The target is a polyketide cyclase from Pigmentibacter.

Target sequence: MAKKTRGRCIIVNIVTIGGVMWRYKYEKTYENIEKKTIWELWSDIENWKKWNPGIKDSKLNGSFSEGSTFTLITLEGREVNLKLIEVVKEHKFVDCTQLPGAKMYGIHEIIPEKNGVRLVTIIKIEGILTFLWKRIIGNKIVQKIPQQTENLVELAKKT

Starting minibinder sequence: DEAIREYAREIAEEVREELDEDGVPYKVYKVRNDDGRWFAIVAKGFVVFLNENTGAIKIYPKDGDDLDEEEIEELLENKGFEFEEEEE

This is the structural model for those sequences.
């Protein structure tokens, strides 16, 4: 009997131009994946390069909890300093970084599904230079998010 | 080429319009380095460089809140830029 339970992809691109704000959302449902496994990979910041090819290195300062900071080194050698501003175990975390003229947020959610999870990634940029940062970083990030999510899930299946 | 120069000008105008709408003081300069000619838009907290030859955009933080000409000159020189004569 052919399986009904292939992963379904629901891609929602929401671009809101409300004054000085830009927002992108990607979500996809994956079957036979547990929220705990995804959470363990997300909270293990120092191993993000295993599924996020844009990261050369990463370091968490302290625990994976609200208020902690972490640093990413991109493949281009750029150092990005981020703060965890919200952490809800096995459900959601939000990171925030200060850019010249803007703030950028990464919002990451795990939504339980009947036989798996729905993974949600939201990128938000707000500030007076939002439209510039959208062009410089935002467009690059949104192109990479689907593959990053697939890599994450592939790694989760091997764990 | 002319399309890239026009694109850079368009982005510079968008930046200036946003700053004007929010009442944020700024100064605009024409500068150059080894990568060509650039618009430099200097405001409180940041500087935006727009390359007229390539369309590249660079944004840096700026220390200090004022738009003192001497400090701006020092900032641009530290980034490897020289002022171009002419043009607002």
């Amino acid at each position: 009997m052919a399986k009904k339970t292939r992963g379904r992809c629901i891609i929602v691109n929401i671009v809101t131009i409300g004054g000085v704000m830009w927002r992108y959302k990607y979500e996809k449902t994956y079957e036979n994946i547990e929220k705990k496994t995804i959470w363990e990979l997300w909270s293990d910041i120092e191993n993000w390069k295993k599924w996020n090819p844009g990261i050369k290195d990463s370091k968490l300062n302290g625990s994976f909890s609200e208020g902690s900071t972490f640093t990413l080194i991109t493949l281009e050698g750029r150092e990005v300093n981020l703060k965890l501003i919200e952490v809800v175990k096995e459900h959601k975390f939000v990171d925030c970084t200060q850019l010249p003229g803007a703030k950028m947020y990464g919002i990451h959610e795990i939504i339980p599904e009947k036989n798996g999870v729905r993974l949600v990634t939201i990128i938000k940029i707000e500030g007076i230079l939002t439209f510039l940062w959208k062009r410089i970083i935002g467009n690059k990030i949104v192109q990479k998010i689907p593959q990053q999510t697939e890599n994450l899930v592939e790694l989760a299946k091997k764990t | 080429d002319e399309a890239i120069r026009e694109y850079a000008r368009e982005i510079a105008e968008e930046v200036r319009e946003e700053l004007d709408e929010d009442g944020v003081p700024y100064k605009v300069y024409k500068v150059r380095n080894d990568d060509g000619r650039w618009f430099a838009i200097v405001a409180k907290g940041f500087v935006v460089f727009l390359n007229e030859n390539t369309g590249a955009i660079k944004i840096y933080p700026k220390d200090g809140d004022d738009l003192d000409e001497e400090e701006i000159e020092e900032l641009l020189e530290n980034k490897g830029f020289e002022f171009e004569e002419e043009e607002e």

Every structure and every shift in binding described here comes from prediction, not measurement.

The first mutant, Y7E in the binder's first helix, ranks higher than the start and becomes the working design. The tyrosine only grazes target R135, whereas glutamate forms a salt bridge with it. Pairing opposite charges probably explains the gain, which comes even though binder V24 loses touch with target I128.

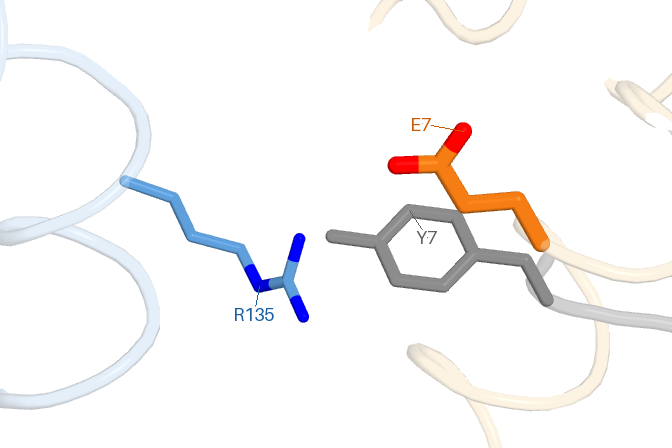
Y7E beside target R135, with the old side chain in gray, the new one in orange and the target in blue. In every panel, a dashed line is a polar contact in that particular model; the discussion ignores those that don't recur across predictions.

With F46L, in the binder's third strand, the modelled interaction gets much weaker. The phenylalanine rests against target loop residues G101, I128 and L129, while the leucine mutant cannot be placed reliably. A smaller, branched side chain may be unable to span that patch as the ring does.

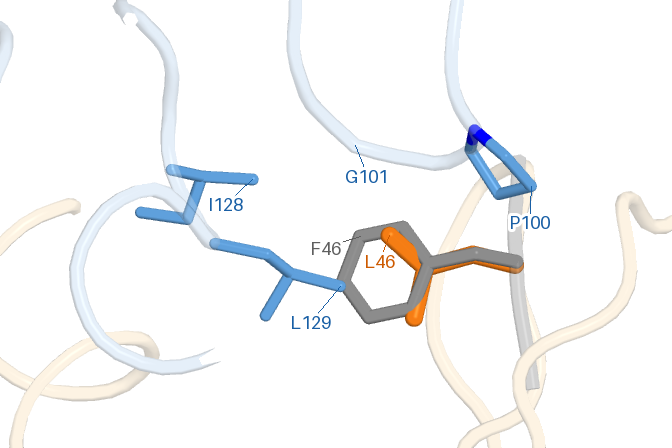
F46L overlaid on the earlier design's pose, near target P100, G101, I128 and L129.

E18I+D22W, both in the first helix, ranks lower. The two original acids lie against target I128. Their replacements do too, and binder I18 also reaches target F131, so the contacts alone do not explain the drop.

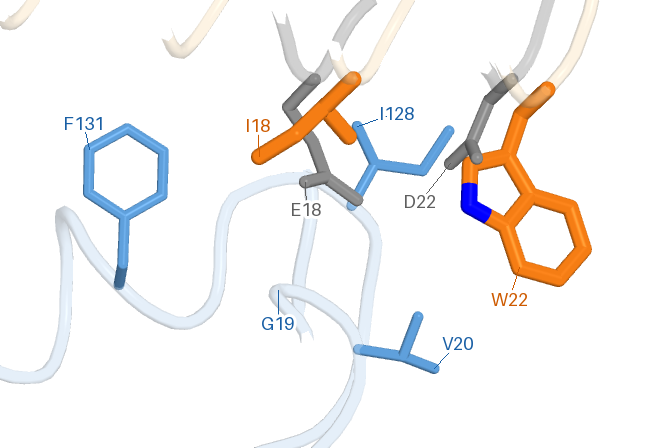
E18I+D22W with target G19, V20, I128 and F131.

At the same positions, E18A+D22L ranks far lower. The acids that met target I128 give way to a tiny alanine and a greasy leucine, and no dependable binding arrangement emerges. Alanine may be too short here, but neither swap is tested alone.

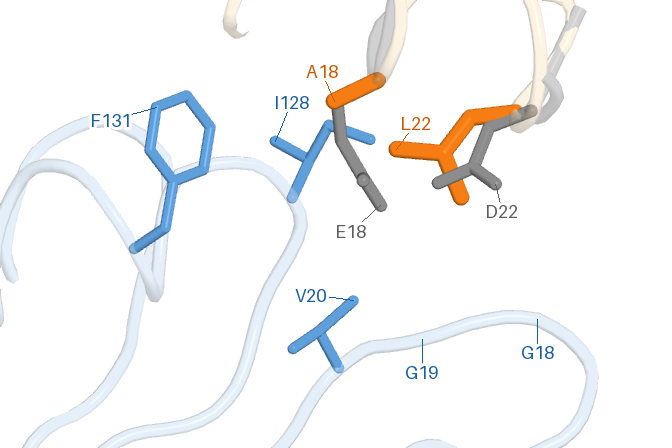
E18A+D22L overlaid on the earlier design's pose, near target V20, I128 and F131.

V15T+E18L strengthens the modelled interaction, and both first-helix swaps join the working design. Binder L18 keeps the glutamate's contact with target I128 and adds F131, nonpolar neighbours that should suit leucine. Where binder V15 sat against target L132, threonine only brushes L129, F131 and L132, and binder L19 eases away from target I128. It is tempting to credit the leucine, but isoleucine reached the same pair in a lower-ranking mutant, and the threonine's share is unknown.

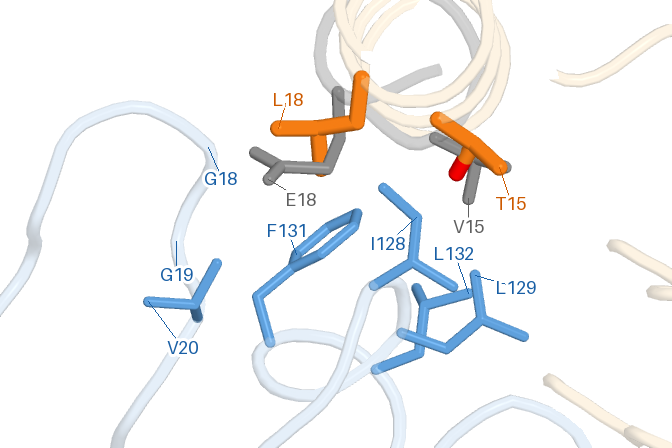
V15T+E18L facing target I128, L129, F131 and L132.

D22N leaves the ranking about where it was, so the working design keeps its aspartate. Both side chains lean on target I128, suggesting that this contact does not need a charge. Binder I11 loses its contact with target F131 at no evident cost.

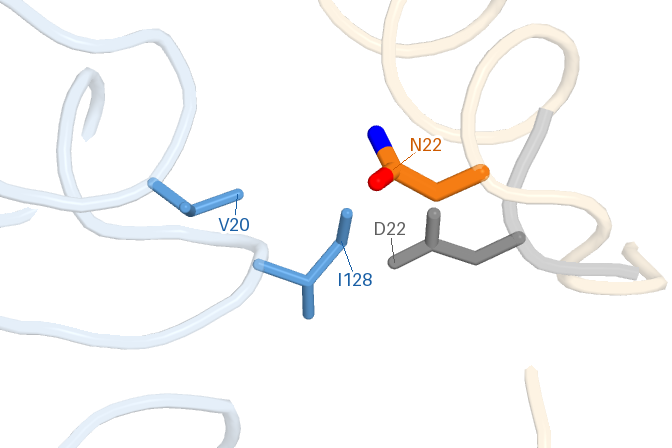
D22N next to target V20 and I128.

The mutant I11L+F46H ranks much lower. In the working design, I11 on the first helix touches target F131 and R135, while binder F46 covers target P100, G101, I128 and L129. The mutant has no trustworthy pose to compare. A smaller, more polar histidine could suit that patch poorly, though the leucine may also contribute.

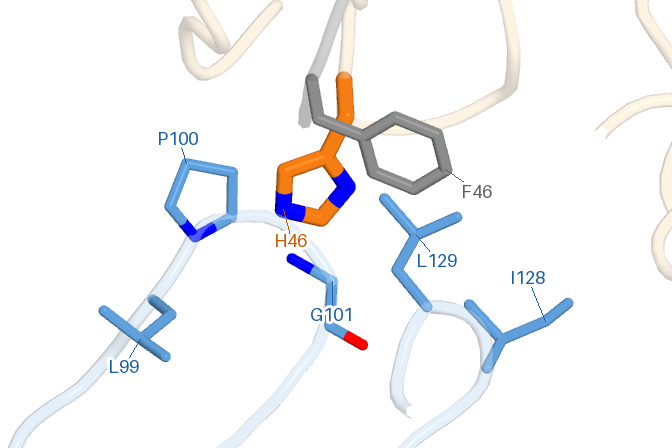
The F46H swap among target L99, P100, G101, I128 and L129.

Combining E7D+I11V+L18R+F46H makes the modelled interaction weaker. Binder D7 preserves the salt bridge to target R135, but the other swaps each shed something. Valine at 11 loses target F131, arginine at 18 loses target I128, and histidine at 46 holds target P100 and L129 while giving up G101 and I128. Thinner nonpolar packing is a plausible cause, with no single swap to blame.

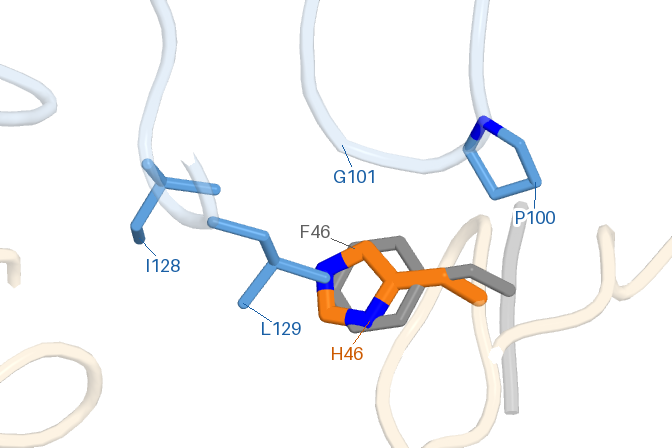
The F46H swap beside target P100, G101, I128 and L129.

F46L+I57V ranks about level with the working design and is not carried forward. The binder sits differently on the target: its L46 leaves the loop patch that phenylalanine covered and just skims target L132. Position 57, in the binder's fourth strand, trades target L132 and I136 for L129. This other pose may be why leucine at 46 is tolerated here after faring so poorly alone.

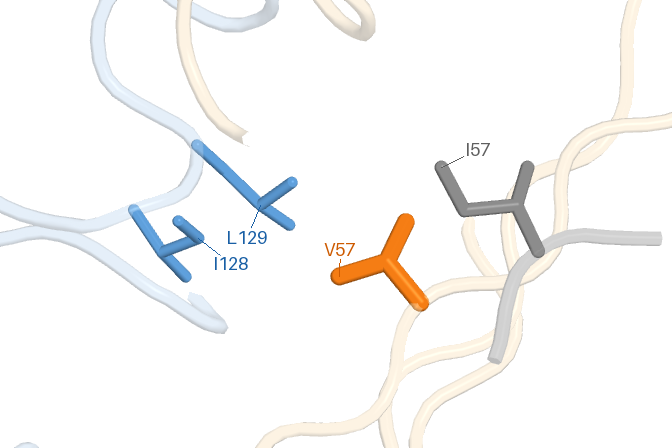
The I57V swap near target I128 and L129, with the old binder overlaid on the new pose.

K27R, in the first strand, makes little difference to the ranking and is left behind. Neither lysine nor arginine makes lasting contact with the target, and the positive charge is conserved. Binder L18 slips off target I128 without an apparent penalty.

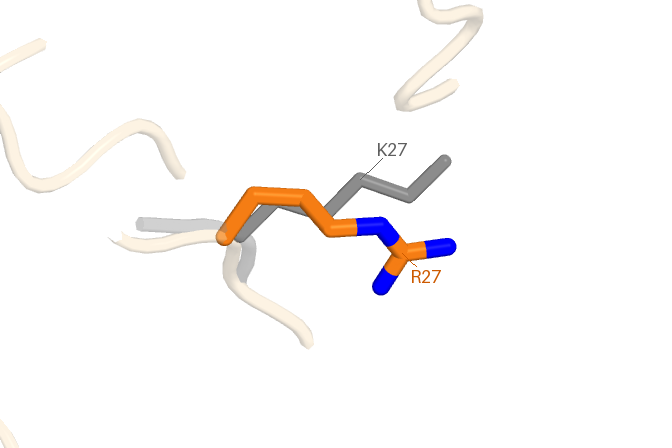
K27R, with no target residue near enough to draw.

Back in the first helix, L19F ranks lower. Leucine hardly reaches target I128, while phenylalanine settles against both I128 and L129, and binder T15 closes in on target F131. However, binder I11 loses target F131 and binder F46 loses target P100. The larger ring seems to gain its local contacts by disturbing others.

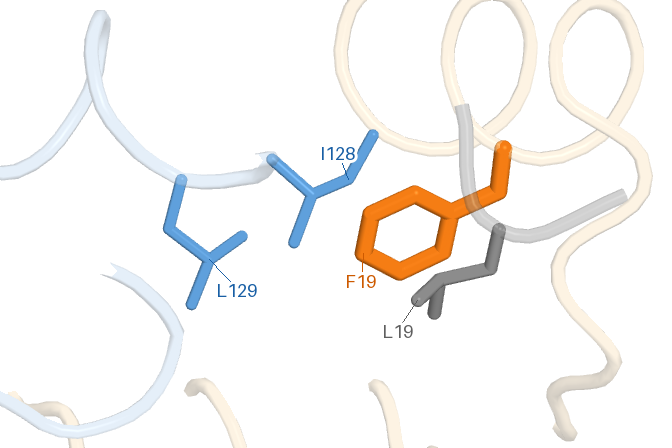
L19F against target I128 and L129.

The modelled interaction gets far weaker with I11D+L19I+F46L+I57K. All four original side chains are nonpolar, and between them they touch both target loops and the target helix at F131, L132, R135 and I136. The mutant's placement is too uncertain to read new contacts. Losing the ring at 46, or putting lysine where binder I57 met target L132 and I136, could be costly, but the effects cannot be separated.

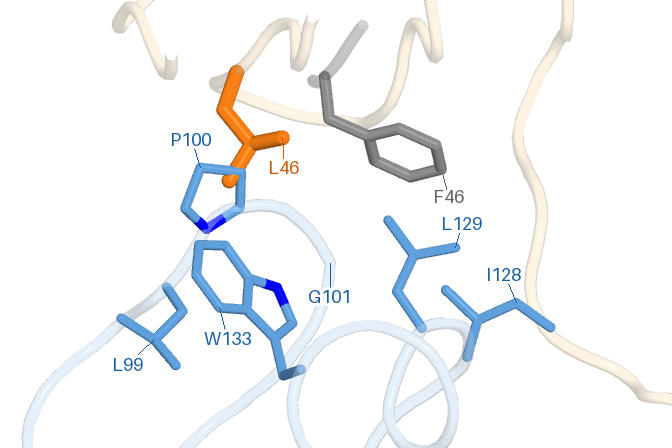
The F46L swap overlaid on the earlier design's pose, near target P100, G101, I128, L129 and W133.

On its own, F46Y ranks lower. Tyrosine retains the phenylalanine's contacts with target P100, G101 and L129 but loses I128. Since the only addition is a hydroxyl, this largely nonpolar patch appears to dislike either the extra length or the polarity.

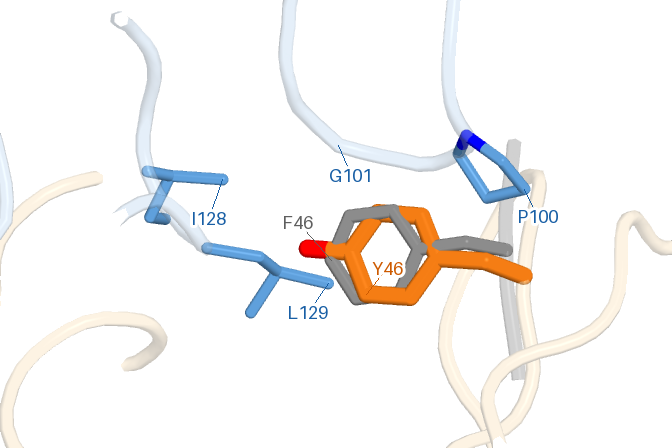
F46Y with target P100, G101, I128 and L129.

E14R+L18M+F46Y+L76F falls far down the ranking. Beforehand, binder E14 lies against target F131, binder L18 against target I128 and F131, and binder F46 against the loop patch, while L76 in the binder's second helix has no consistent partner. Afterwards, no pose is convincing. The tyrosine is already unfavorable alone, and reversing the charge at 14, near target R135, may add to the trouble.

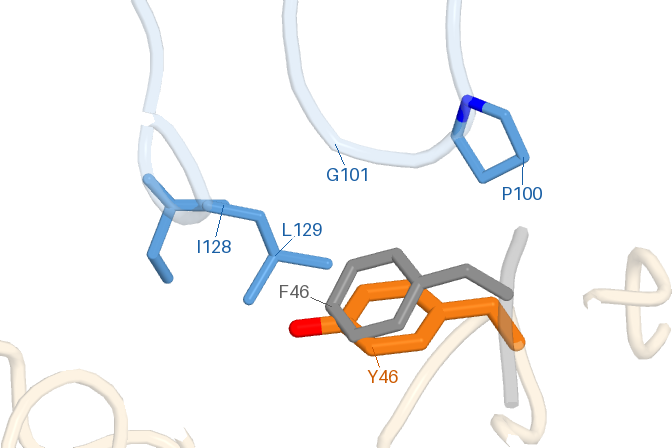
The F46Y swap facing target P100, G101, I128 and L129.

For E14D+L18F+E21Q+I59F, the modelled interaction is much weaker. Binder I59, in the fourth strand, normally nestles among target P100, L129, L132, W133 and I136, where a phenyl ring might not fit. The other swaps alter two side chains touching target F131, as well as binder E21, which grazes target G18. Without a reliable structure for the complex, crowding at 59 remains a guess.

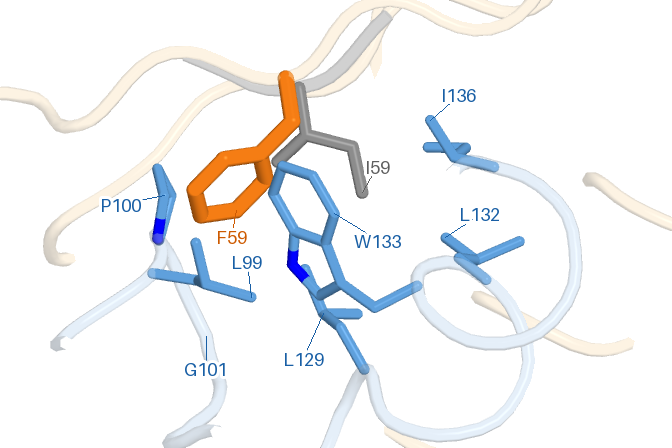
The I59F swap overlaid on the earlier design's pose, among target P100, L129, L132, W133 and I136.

E14I+V48I ranks far below the working design. Binder E14 rests on target F131, and binder V48, in the third strand, on target L132, but the mutant finds no well-defined position. Both swaps add hydrophobic character, so that alone is evidently not enough. The missing acid or the extra bulk at 48 could be responsible.

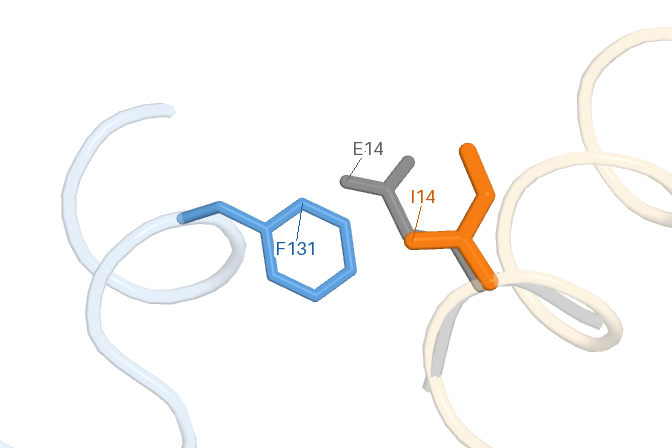
The E14I swap overlaid on the earlier design's pose, beside target F131.

I11D+D22N+K44D+E73R ranks higher and becomes the working design. Where binder I11 simply lay against target F131 and R135, aspartate forms a salt bridge with R135, keeps F131 and adds L132. Binder N22 stays on target I128, as the aspartate did. Binder positions 44, in a loop, and 73, in the second helix, make no stable target contact before or after. The new charge pair is the likeliest explanation, especially as D22N alone changes little, although I11D is never isolated and also appears in a mutant that ranks far lower.

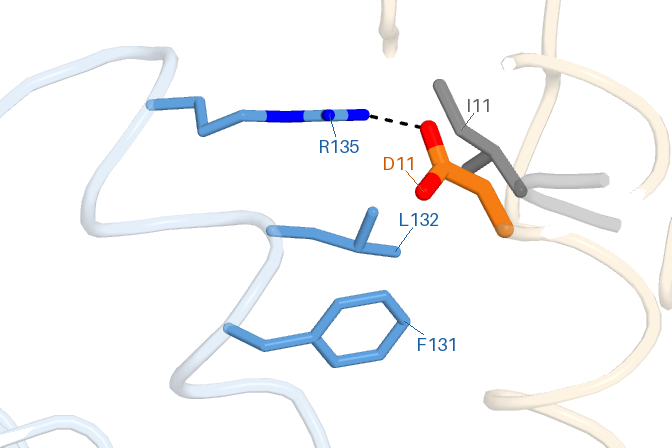
The I11D swap with target F131, L132 and R135.

That mutant is the best design overall. It carries Y7E+I11D+V15T+E18L+D22N+K44D+E73R, ranks far higher than the start and has a confidently predicted interface.

Final sequence: DEAIREEAREDAEETRELLDENGVPYKVYKVRNDDGRWFAIVADGFVVFLNENTGAIKIYPKDGDDLDEEEIRELLENKGFEFEEEEE

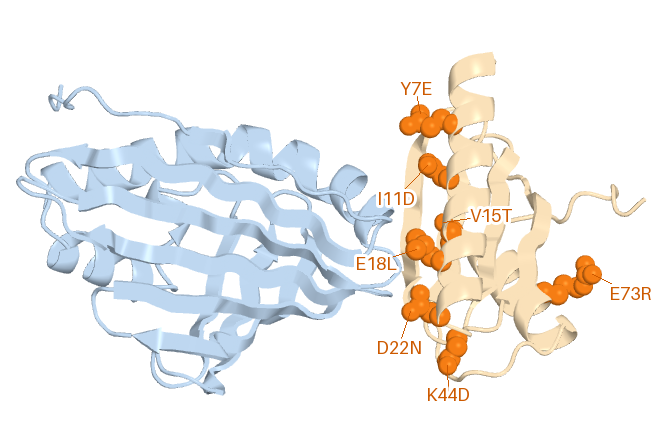
The whole final complex, with the target in pale blue, the binder in pale orange and side chains that differ from the start as orange spheres.

Against this target, the predictions favor a closely fitted nonpolar surface with acids alongside it for target R135. On the binder's first helix, that means glutamate at 7, the only gain traced to a single swap, and probably aspartate at 11. Binder E14 and L18 cover target F131, while position 22 accepts either aspartate or asparagine against target I128.

On the binder's strands, the favored side chains are hydrophobic: phenylalanine at 46 over target P100, G101 and L129, valine at 48 on target L129 and L132, and isoleucines at 57 and 59 against target L132 and I136. Binder I59 also reaches target W133 and joins binder P61 on target P100.

The predictions argue against leucine or tyrosine at 46 in this pose, and against phenylalanine at 19. Histidine at 46, lysine at 57 and swaps at 14, 48 or 59 also look risky, though these appear only in combinations. Extra bulk or extra contacts do not reliably strengthen the modelled interaction, and the designs that rank higher all leave the strand residues intact while adjusting the first helix.